# Shaping a nanobody against an EnvC family protein

An arginine on one of the target's strands meets three residues of the starting nanobody, with hydrophobic side chains and loops making up much of the surrounding site. The target is a murein hydrolase activator of the EnvC family, from Pseudomonadota.

Target sequence: DDARTKWDGVMISSSAGSQVHAVHGGRVVFADWLRGAGLLVILDHGNGFLSLYGHNQTLLKSAGDVVKAGESISTVGNSGGQDTPALYFAIRQQGHPSDPAQWCRAQG

Starting nanobody: EVKLVESGGGLVQPGGSLRLSCAASGSLAVFEIVGWYRQTPGKQRDLVADINSSGSTNYGDSVKGRFTISRDNTKNTVYLQMNSLKPEDTAVYYCYGNTWMRDPYWGQGTQVTVSS

Backbone model:
Amino acid sequence: DDARTKWDGVMISSSAGSQVHAVHGGRVVFADWLRGAGLLVILDHGNGFLSLYGHNQTLLKSAGDVVKAGESISTVGNSGGQDTPALYFAIRQQGHPSDPAQWCRAQG
Amino acid sequence: EVKLVESGGGLVQPGGSLRLSCAASGSLAVFEIVGWYRQTPGKQRDLVADINSSGSTNYGDSVKGRFTISRDNTKNTVYLQMNSLKPEDTAVYYCYGNTWMRDPYWGQGTQVTVSS
């Protein structure tokens, strides 16, 4: 999806308010508003892997929280100026983007 | 919106030391990477040092062993300790941050002059 990939993330269409689930266990290293991402959660999974979840309606976790794979961390929204509800999702490895599609499970 | 403000520049003799500070007006947590670039007239900005959110550092070849970057997240400040300064280190030093959304922020720069 080259036309919709921005900074090596993907947009996953979903209903506003749908729960967003951690793709892997980890620690929340960021849970706040950020220009370009709206309400954003970032999980550190160890070994330099991070996942980013943007444009959320609400954040269910705070920085420092430990989460398990599949745990609800936020709800889908359009924060940060999106026209329709969708999840921004990205995987980072030591600051380099990876293909986030290979990390997605049960994404609608 | 966060802003980056440098301080600590000035005139120093060769062999001397300076410590640059970069104060963020908001939280440093918004940055995936923060650091320092420098620029001499007529040249592009060159990496001096950077530090990521986990504390890993990277240095330009010409400053390795002489400069040390560090960050204090409680004070939202990034430091550059510059030792064994040479005339070749004379430049405008810019604080730099790249957010988790790859959105770059630059400070206004601080002059460092190494001259006898």
């Amino acid at each position: 999806d080259d036309a919709r990939t921005k900074w090596d993330g993907v947009m996953i269409s979903s209903s506003a308010g749908s729960q967003v689930h951690a793709v892997h266990g980890g620690r929340v290293v960021f849970a706040d508003w950020l220009r370009g991402a709206g309400l954003l959660v970032i999980l550190d999974h160890g070994n330099g892997f991070l996942s980013l979840y943007g444009h959320n309606q609400t954040l269910l976790k705070s920085a420092g929280d430990v989460v398990k794979a599949g745990e609800s961390i936020s709800t889908v929204g359009n924060s940060g100026g999106q026209d329709t509800p969708a999840l921004y999702f990205a995987i980072r490895q030591q600051g380099h983007p990876s293909d986030p599609a290979q990390w997605c499970r049960a994404q609608g | 919106e966060v802003k980056l403000v440098e301080s600590g520049g000035g005139l120093v003799q060769p062999g001397g030391s300076l410590r640059l500070s970069c104060a963020a007006s908001g939280s440093l947590a918004v940055f995936e990477i923060v650091g320092w670039y420098r620029q001499t007239p007529g040249k592009q900005r060159d990496l001096v040092a950077d530090i990521n959110s986990s504390g890993s550092t990277n240095y330009g070849d010409s400053v390795k062993g002489r400069f040390t970057i560090s960050r204090d997240n409680t004070k939202n400040t990034v430091y550059l300790q510059m030792n064994s300064l040479k005339p070749e280190d004379t430049a405008v030093y810019y604080c730099y941050g790249n957010t988790w959304m790859r959105d770059p922020y630059w400070g206004q720069g601080t002059q460092v002059t190494v001259s006898s």

All structures and binding outcomes here are computer predictions, not measurements. Numbering runs sequentially along each chain, without an antibody scheme.

That arginine, target Arg92, forms a salt bridge with binder Glu32 and a backbone hydrogen bond with binder Trp100, while lying near the like charge of binder Arg102. Elsewhere, binder Val30 rests against target Phe30 and Leu34.

## 1. S54W and M101I

What happens with S54W in CDR2 and M101I in CDR3? The modelled interface improves, and both edits are kept. Binder Ser54 has no steady partner, whereas tryptophan spreads across target Gly48, Gln93 and Gln94. Binder Ile101 retains target Gly36 and Ala37 but loses Tyr88. The broad ring plausibly helps, although the pose shifts and neither edit is isolated.

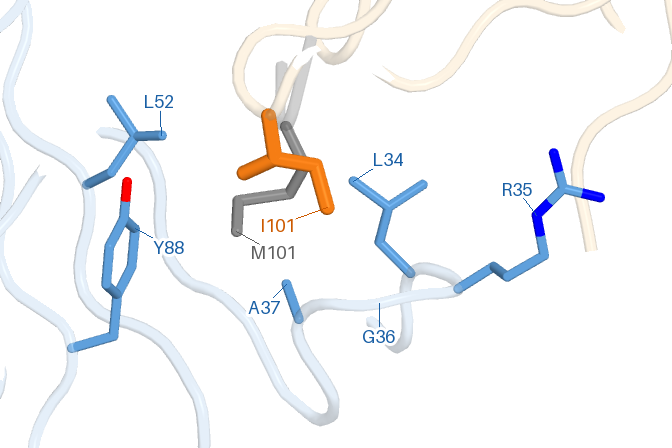
M101I near target Gly36, Ala37 and Tyr88, with the old side chain gray, the new one orange and target residues blue. Throughout, dashed lines are the polar contacts of just the one model drawn; the discussion ignores those that don't recur across predictions.

## 2. S27L and Y105H

How does the binder take S27L in CDR1 with Y105H in CDR3? Computed binding goes down sharply. Binder residue 27 only grazes the target either way, and His105 trades packing against target Arg35 for a hydrogen bond. The pose moves, separating binder Ala29 from target Val29 and binder Trp54 from target Gly48 and Gln93, which may outweigh gains elsewhere.

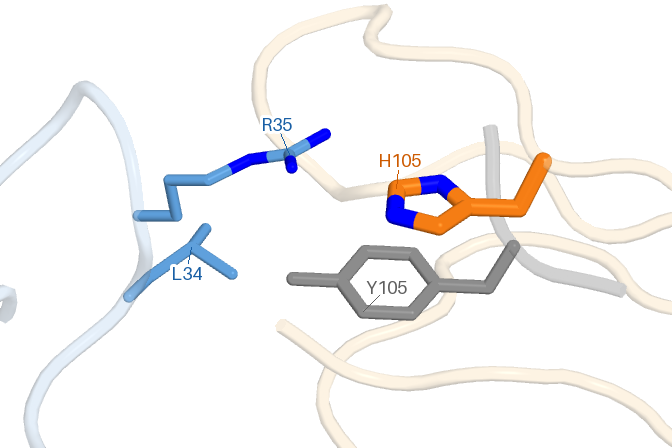
Y105H beside target Leu34 and Arg35.

## 3. W54S and D103Q

Suppose W54S restores the serine, alongside D103Q in CDR3? The modelled interface deteriorates. The tryptophan's packing disappears, and neutral glutamine cannot keep binder Asp103's salt bridge to target Arg35. Either loss could be responsible.

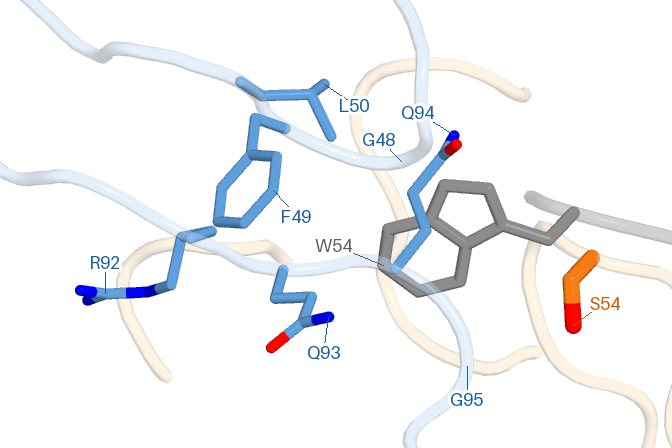
W54S near target Gly48, Gln93 and Gln94.

## 4. A29T and Y105F

What about adding a hydroxyl in CDR1 with A29T and removing one with Y105F? Computed binding goes down. Binder Thr29 stays against target Val29 and adds a hydrogen bond to its backbone, while binder Phe105 still leans on target Arg35. These contacts do not explain the decline.

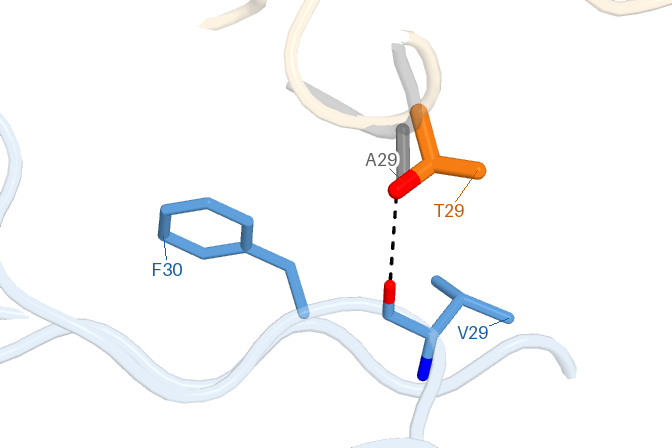
A29T beside target Val29 and Phe30.

## 5. W100Y, R102K, D103E and Y105F

Do four conservative CDR3 edits, W100Y, R102K, D103E and Y105F, matter? They do: the modelled interface deteriorates. The smaller ring of binder Tyr100 loses target Leu52, and binder Lys102 lacks the salt bridge to target Asp8 that arginine makes in the best design so far. Binder Glu103 and Phe105 still hold target Arg35, so suspicion falls more on the first two edits.

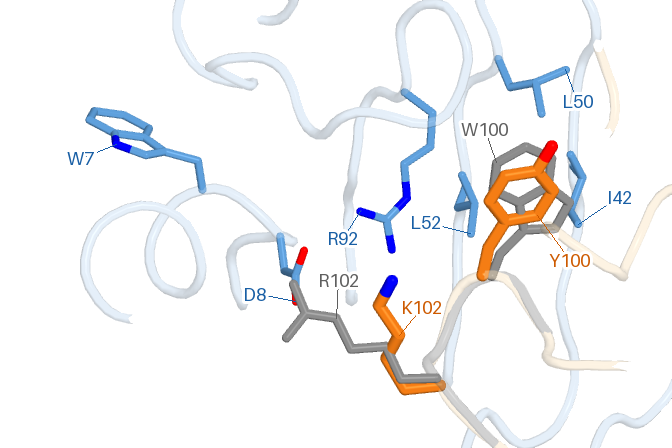
W100Y and R102K among target Asp8, Leu50, Leu52 and Arg92.

## 6. S53Y

What does S53Y in CDR2 do alone? Computed binding goes up, making this the best design so far. Where serine has no lasting contact, binder Tyr53 lies against target Asp44 and Leu50 and hydrogen-bonds to the aspartate. A ring tipped with a hydroxyl seems suited to this partly greasy, partly charged patch. Binder Ile101 and Arg102 also pick up target Trp7.

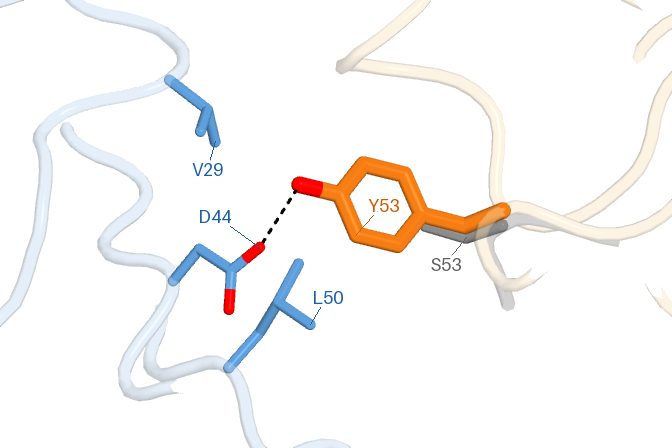
S53Y near target Val29, Asp44 and Leu50.

## 7. Y53K and I101G

And if Y53K introduces a positive charge while I101G removes a side chain? Computed binding goes down steeply, and the variant cannot be placed reliably on the target. The edits remove both the tyrosine at target Asp44 and the isoleucine covering target Trp7, Leu34, Gly36 and Ala37. Glycine may also loosen the loop.

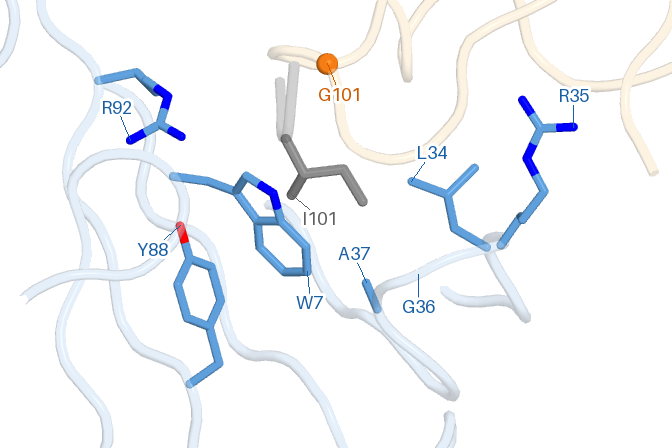
I101G, with the variant laid onto the earlier design's pose, near target Trp7, Leu34, Gly36 and Ala37.

## 8. W54Y, I101V, D103T and Y105K

Where do W54Y, I101V, D103T and Y105K lead? The modelled interface deteriorates. Binder Tyr54 remains well engaged, but the shorter Val101 loses target Trp7 and Gly36. Target Arg35 loses its salt bridge and now has binder Lys105 nearby, a probable source of repulsion.

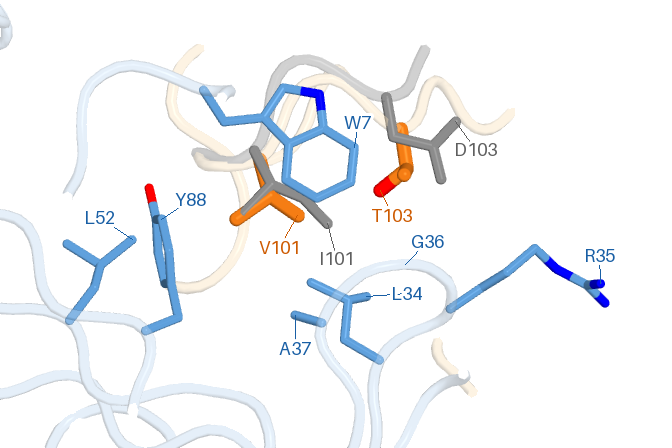
I101V and D103T near target Trp7, Leu34, Arg35 and Gly36.

## 9. V30L, Y53W, D103K and Y105L

How do V30L, Y53W, D103K and Y105L fare together? Computed binding goes down. Binder Leu30 adds target Leu34, and binder Trp53 preserves the hydrogen bond to target Asp44. However, binder positions 103 and 105 both release target Arg35, which may cost more than the new packing returns.

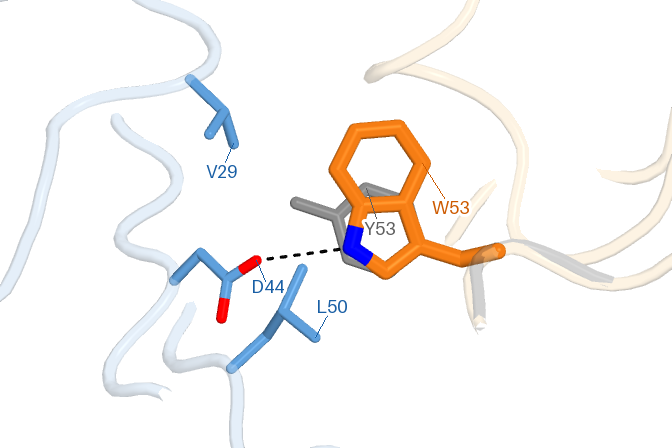
Y53W beside target Val29, Asp44 and Leu50.

## 10. V30I

Does one extra carbon in CDR1, through V30I, make a difference? Yes, the modelled interface improves, and the edit is carried forward. In the best design so far, binder Val30 touches only target Phe30; isoleucine reaches target Leu34 too. A fuller hydrophobic fit is the likely reason, even though binder Ile101 loses its backbone hydrogen bond to target Trp7.

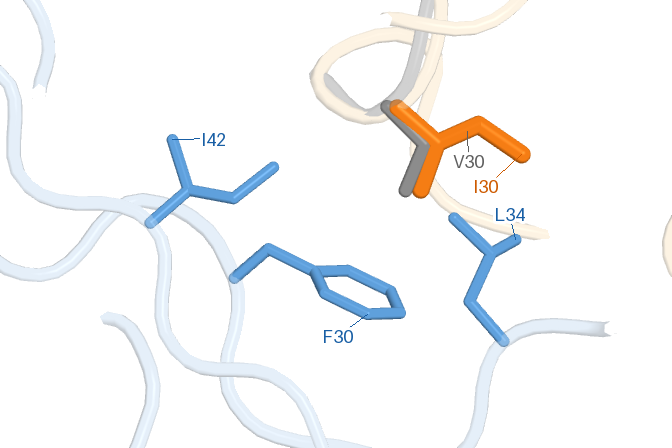
V30I near target Phe30, Leu34 and Ile42.

## 11. N98R

What comes of adding a charge to CDR3 with N98R? Computed binding stays about level, and the edit is not kept. Neither side chain engages the target steadily, which probably explains the indifference.

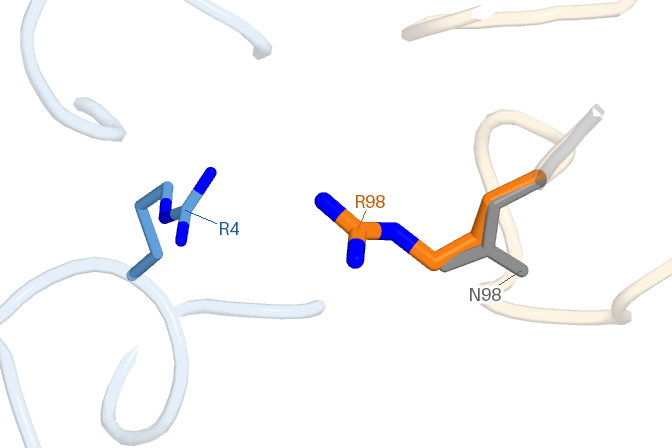
N98R shown with target Arg4.

## 12. Y53H

What if Y53H swaps one polar ring for another? The modelled interface deteriorates badly. Binder His53 merely brushes target Val29, giving up Asp44 and Leu50. The pose shifts, and binder Trp54 loses target Gly48 and Gln93. Histidine may be too short to anchor this loop as tyrosine does.

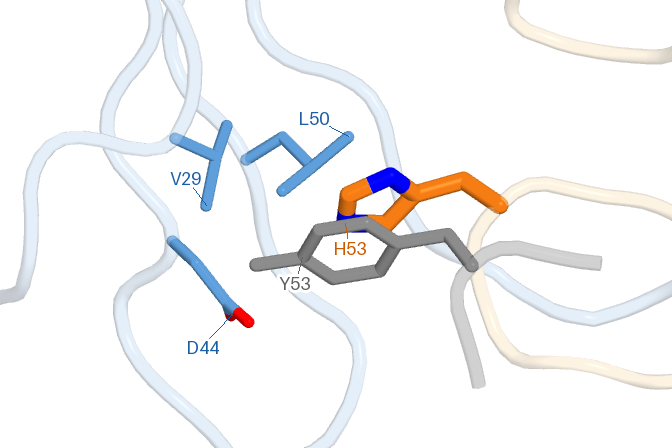
Y53H near target Val29, Asp44 and Leu50.

## 13. I33V, R102Y, D103Y and P104E

What follows from I33V in CDR1 with R102Y, D103Y and P104E in CDR3? Computed binding goes up, and all four join the best design so far. Salt bridges to target Asp8 and Arg35 give way to aromatic packing. Binder Tyr102 covers target Trp7 and Asp8, hydrogen-bonds to the latter, and removes a like charge near target Arg92. Binder Tyr103 lies against target Trp7, Arg35 and Gly36. Binder positions 33 and 104 make little or no contact, so the tyrosines are the likelier cause, though untested alone.

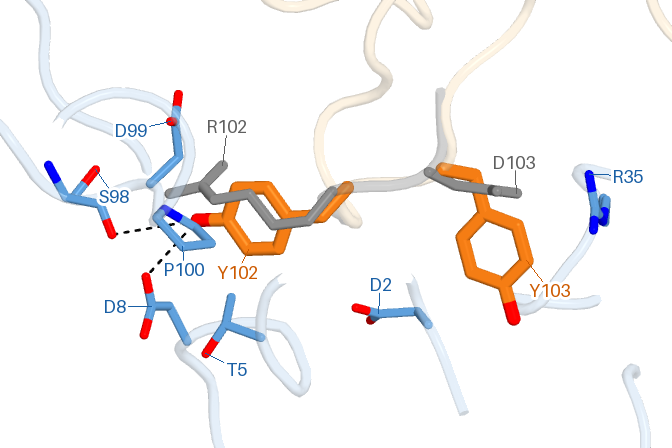
R102Y and D103Y, with the old binder laid onto the new pose, near target Asp8 and Arg35.

## 14. E32R and Y102I

How does the design respond to E32R with Y102I? Computed binding goes down a long way. Binder Ile102 keeps none of the tyrosine's contacts with target Trp7 and Asp8. Binder residue 32 has no steady partner before or after, although its charge reversal could still contribute.

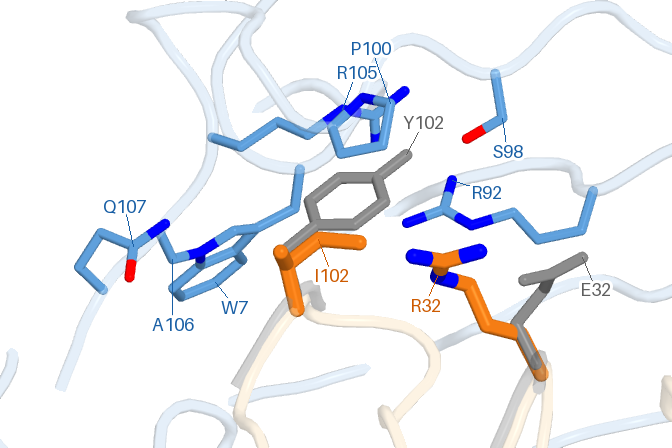
Y102I and E32R shown with target Trp7 and Arg92.

## 15. Y53V

What does a small hydrophobic side chain do, as in Y53V? The modelled interface deteriorates severely. Binder Val53 scarcely reaches target Leu50 and offers no hydrogen bond to target Asp44. This again suggests that the position needs length and a polar tip.

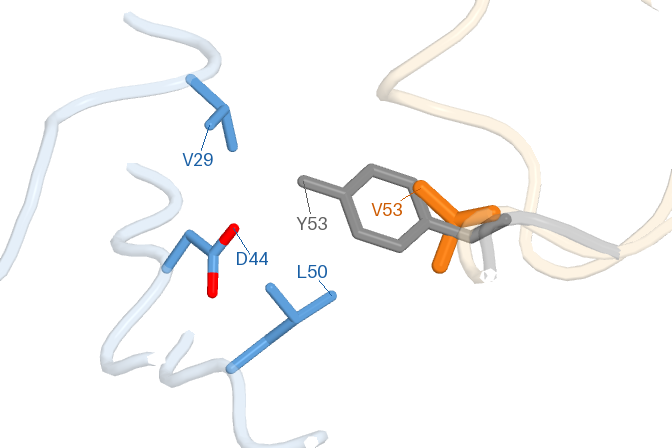
Y53V beside target Val29, Asp44 and Leu50.

## 16. I30V, Y96R, W100F and E104R

What is the effect of I30V, Y96R, W100F and E104R? Computed binding goes down. Binder Val30 retains both target partners this time, and neither new arginine finds one. Binder Phe100 keeps the backbone bond to target Arg92 but loses target Leu52, just as tyrosine does, hinting that tryptophan's size matters.

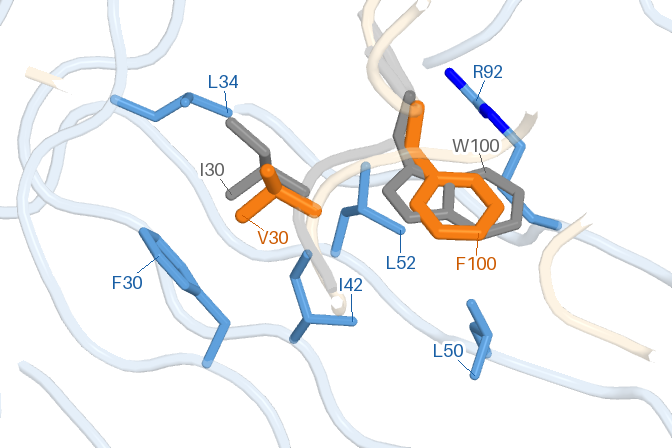
W100F and I30V among target Phe30, Leu34, Leu50, Leu52 and Arg92.

## 17. I101Y

And an aromatic ring in CDR3 through I101Y? The modelled interface deteriorates. Binder Tyr101 gains a hydrogen bond to target His55 but abandons target Trp7 and Leu34. The branched side chain's hydrophobic packing appears to be worth more.

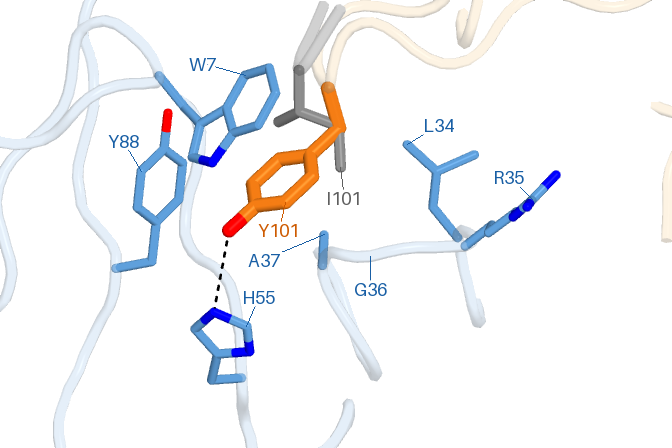
I101Y near target Trp7, Leu34, His55 and Tyr88.

## What this target wants

The best design overall is variant 13, carrying V30I, I33V, S53Y, S54W, M101I, R102Y, D103Y and P104E. Its computed binding is far above the start's, and its interface is confidently predicted.

Final nanobody: EVKLVESGGGLVQPGGSLRLSCAASGSLAIFEVVGWYRQTPGKQRDLVADINYWGSTNYGDSVKGRFTISRDNTKNTVYLQMNSLKPEDTAVYYCYGNTWIYYEYWGQGTQVTVSS

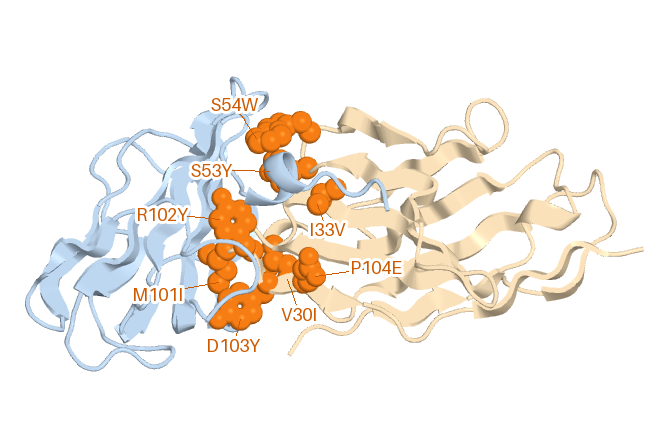
The whole final complex, with the target pale blue, the binder pale orange and side chains that differ from the start as orange spheres.

The predictions favor a largely aromatic binding surface. Single edits give the clearest support to binder Tyr53 against target Asp44 and Leu50, binder Ile30 against target Phe30 and Leu34, and binder Ile101 among target Trp7, Leu34 and Tyr88.

Combined edits suggest the rest: binder Trp54 over target Gly48, Gln93 and Gln94; binder Trp100 across target Leu50, Leu52 and Arg92; and binder Tyr102 and Tyr103 around target Trp7, Asp8 and Arg35.

On the binder, the predictions disfavor shorter side chains at 53 and tyrosine at 101, and less certainly smaller rings at 100 or lysine near target Arg35. An added hydrogen bond does not reliably raise computed binding, especially when packing is lost along the way.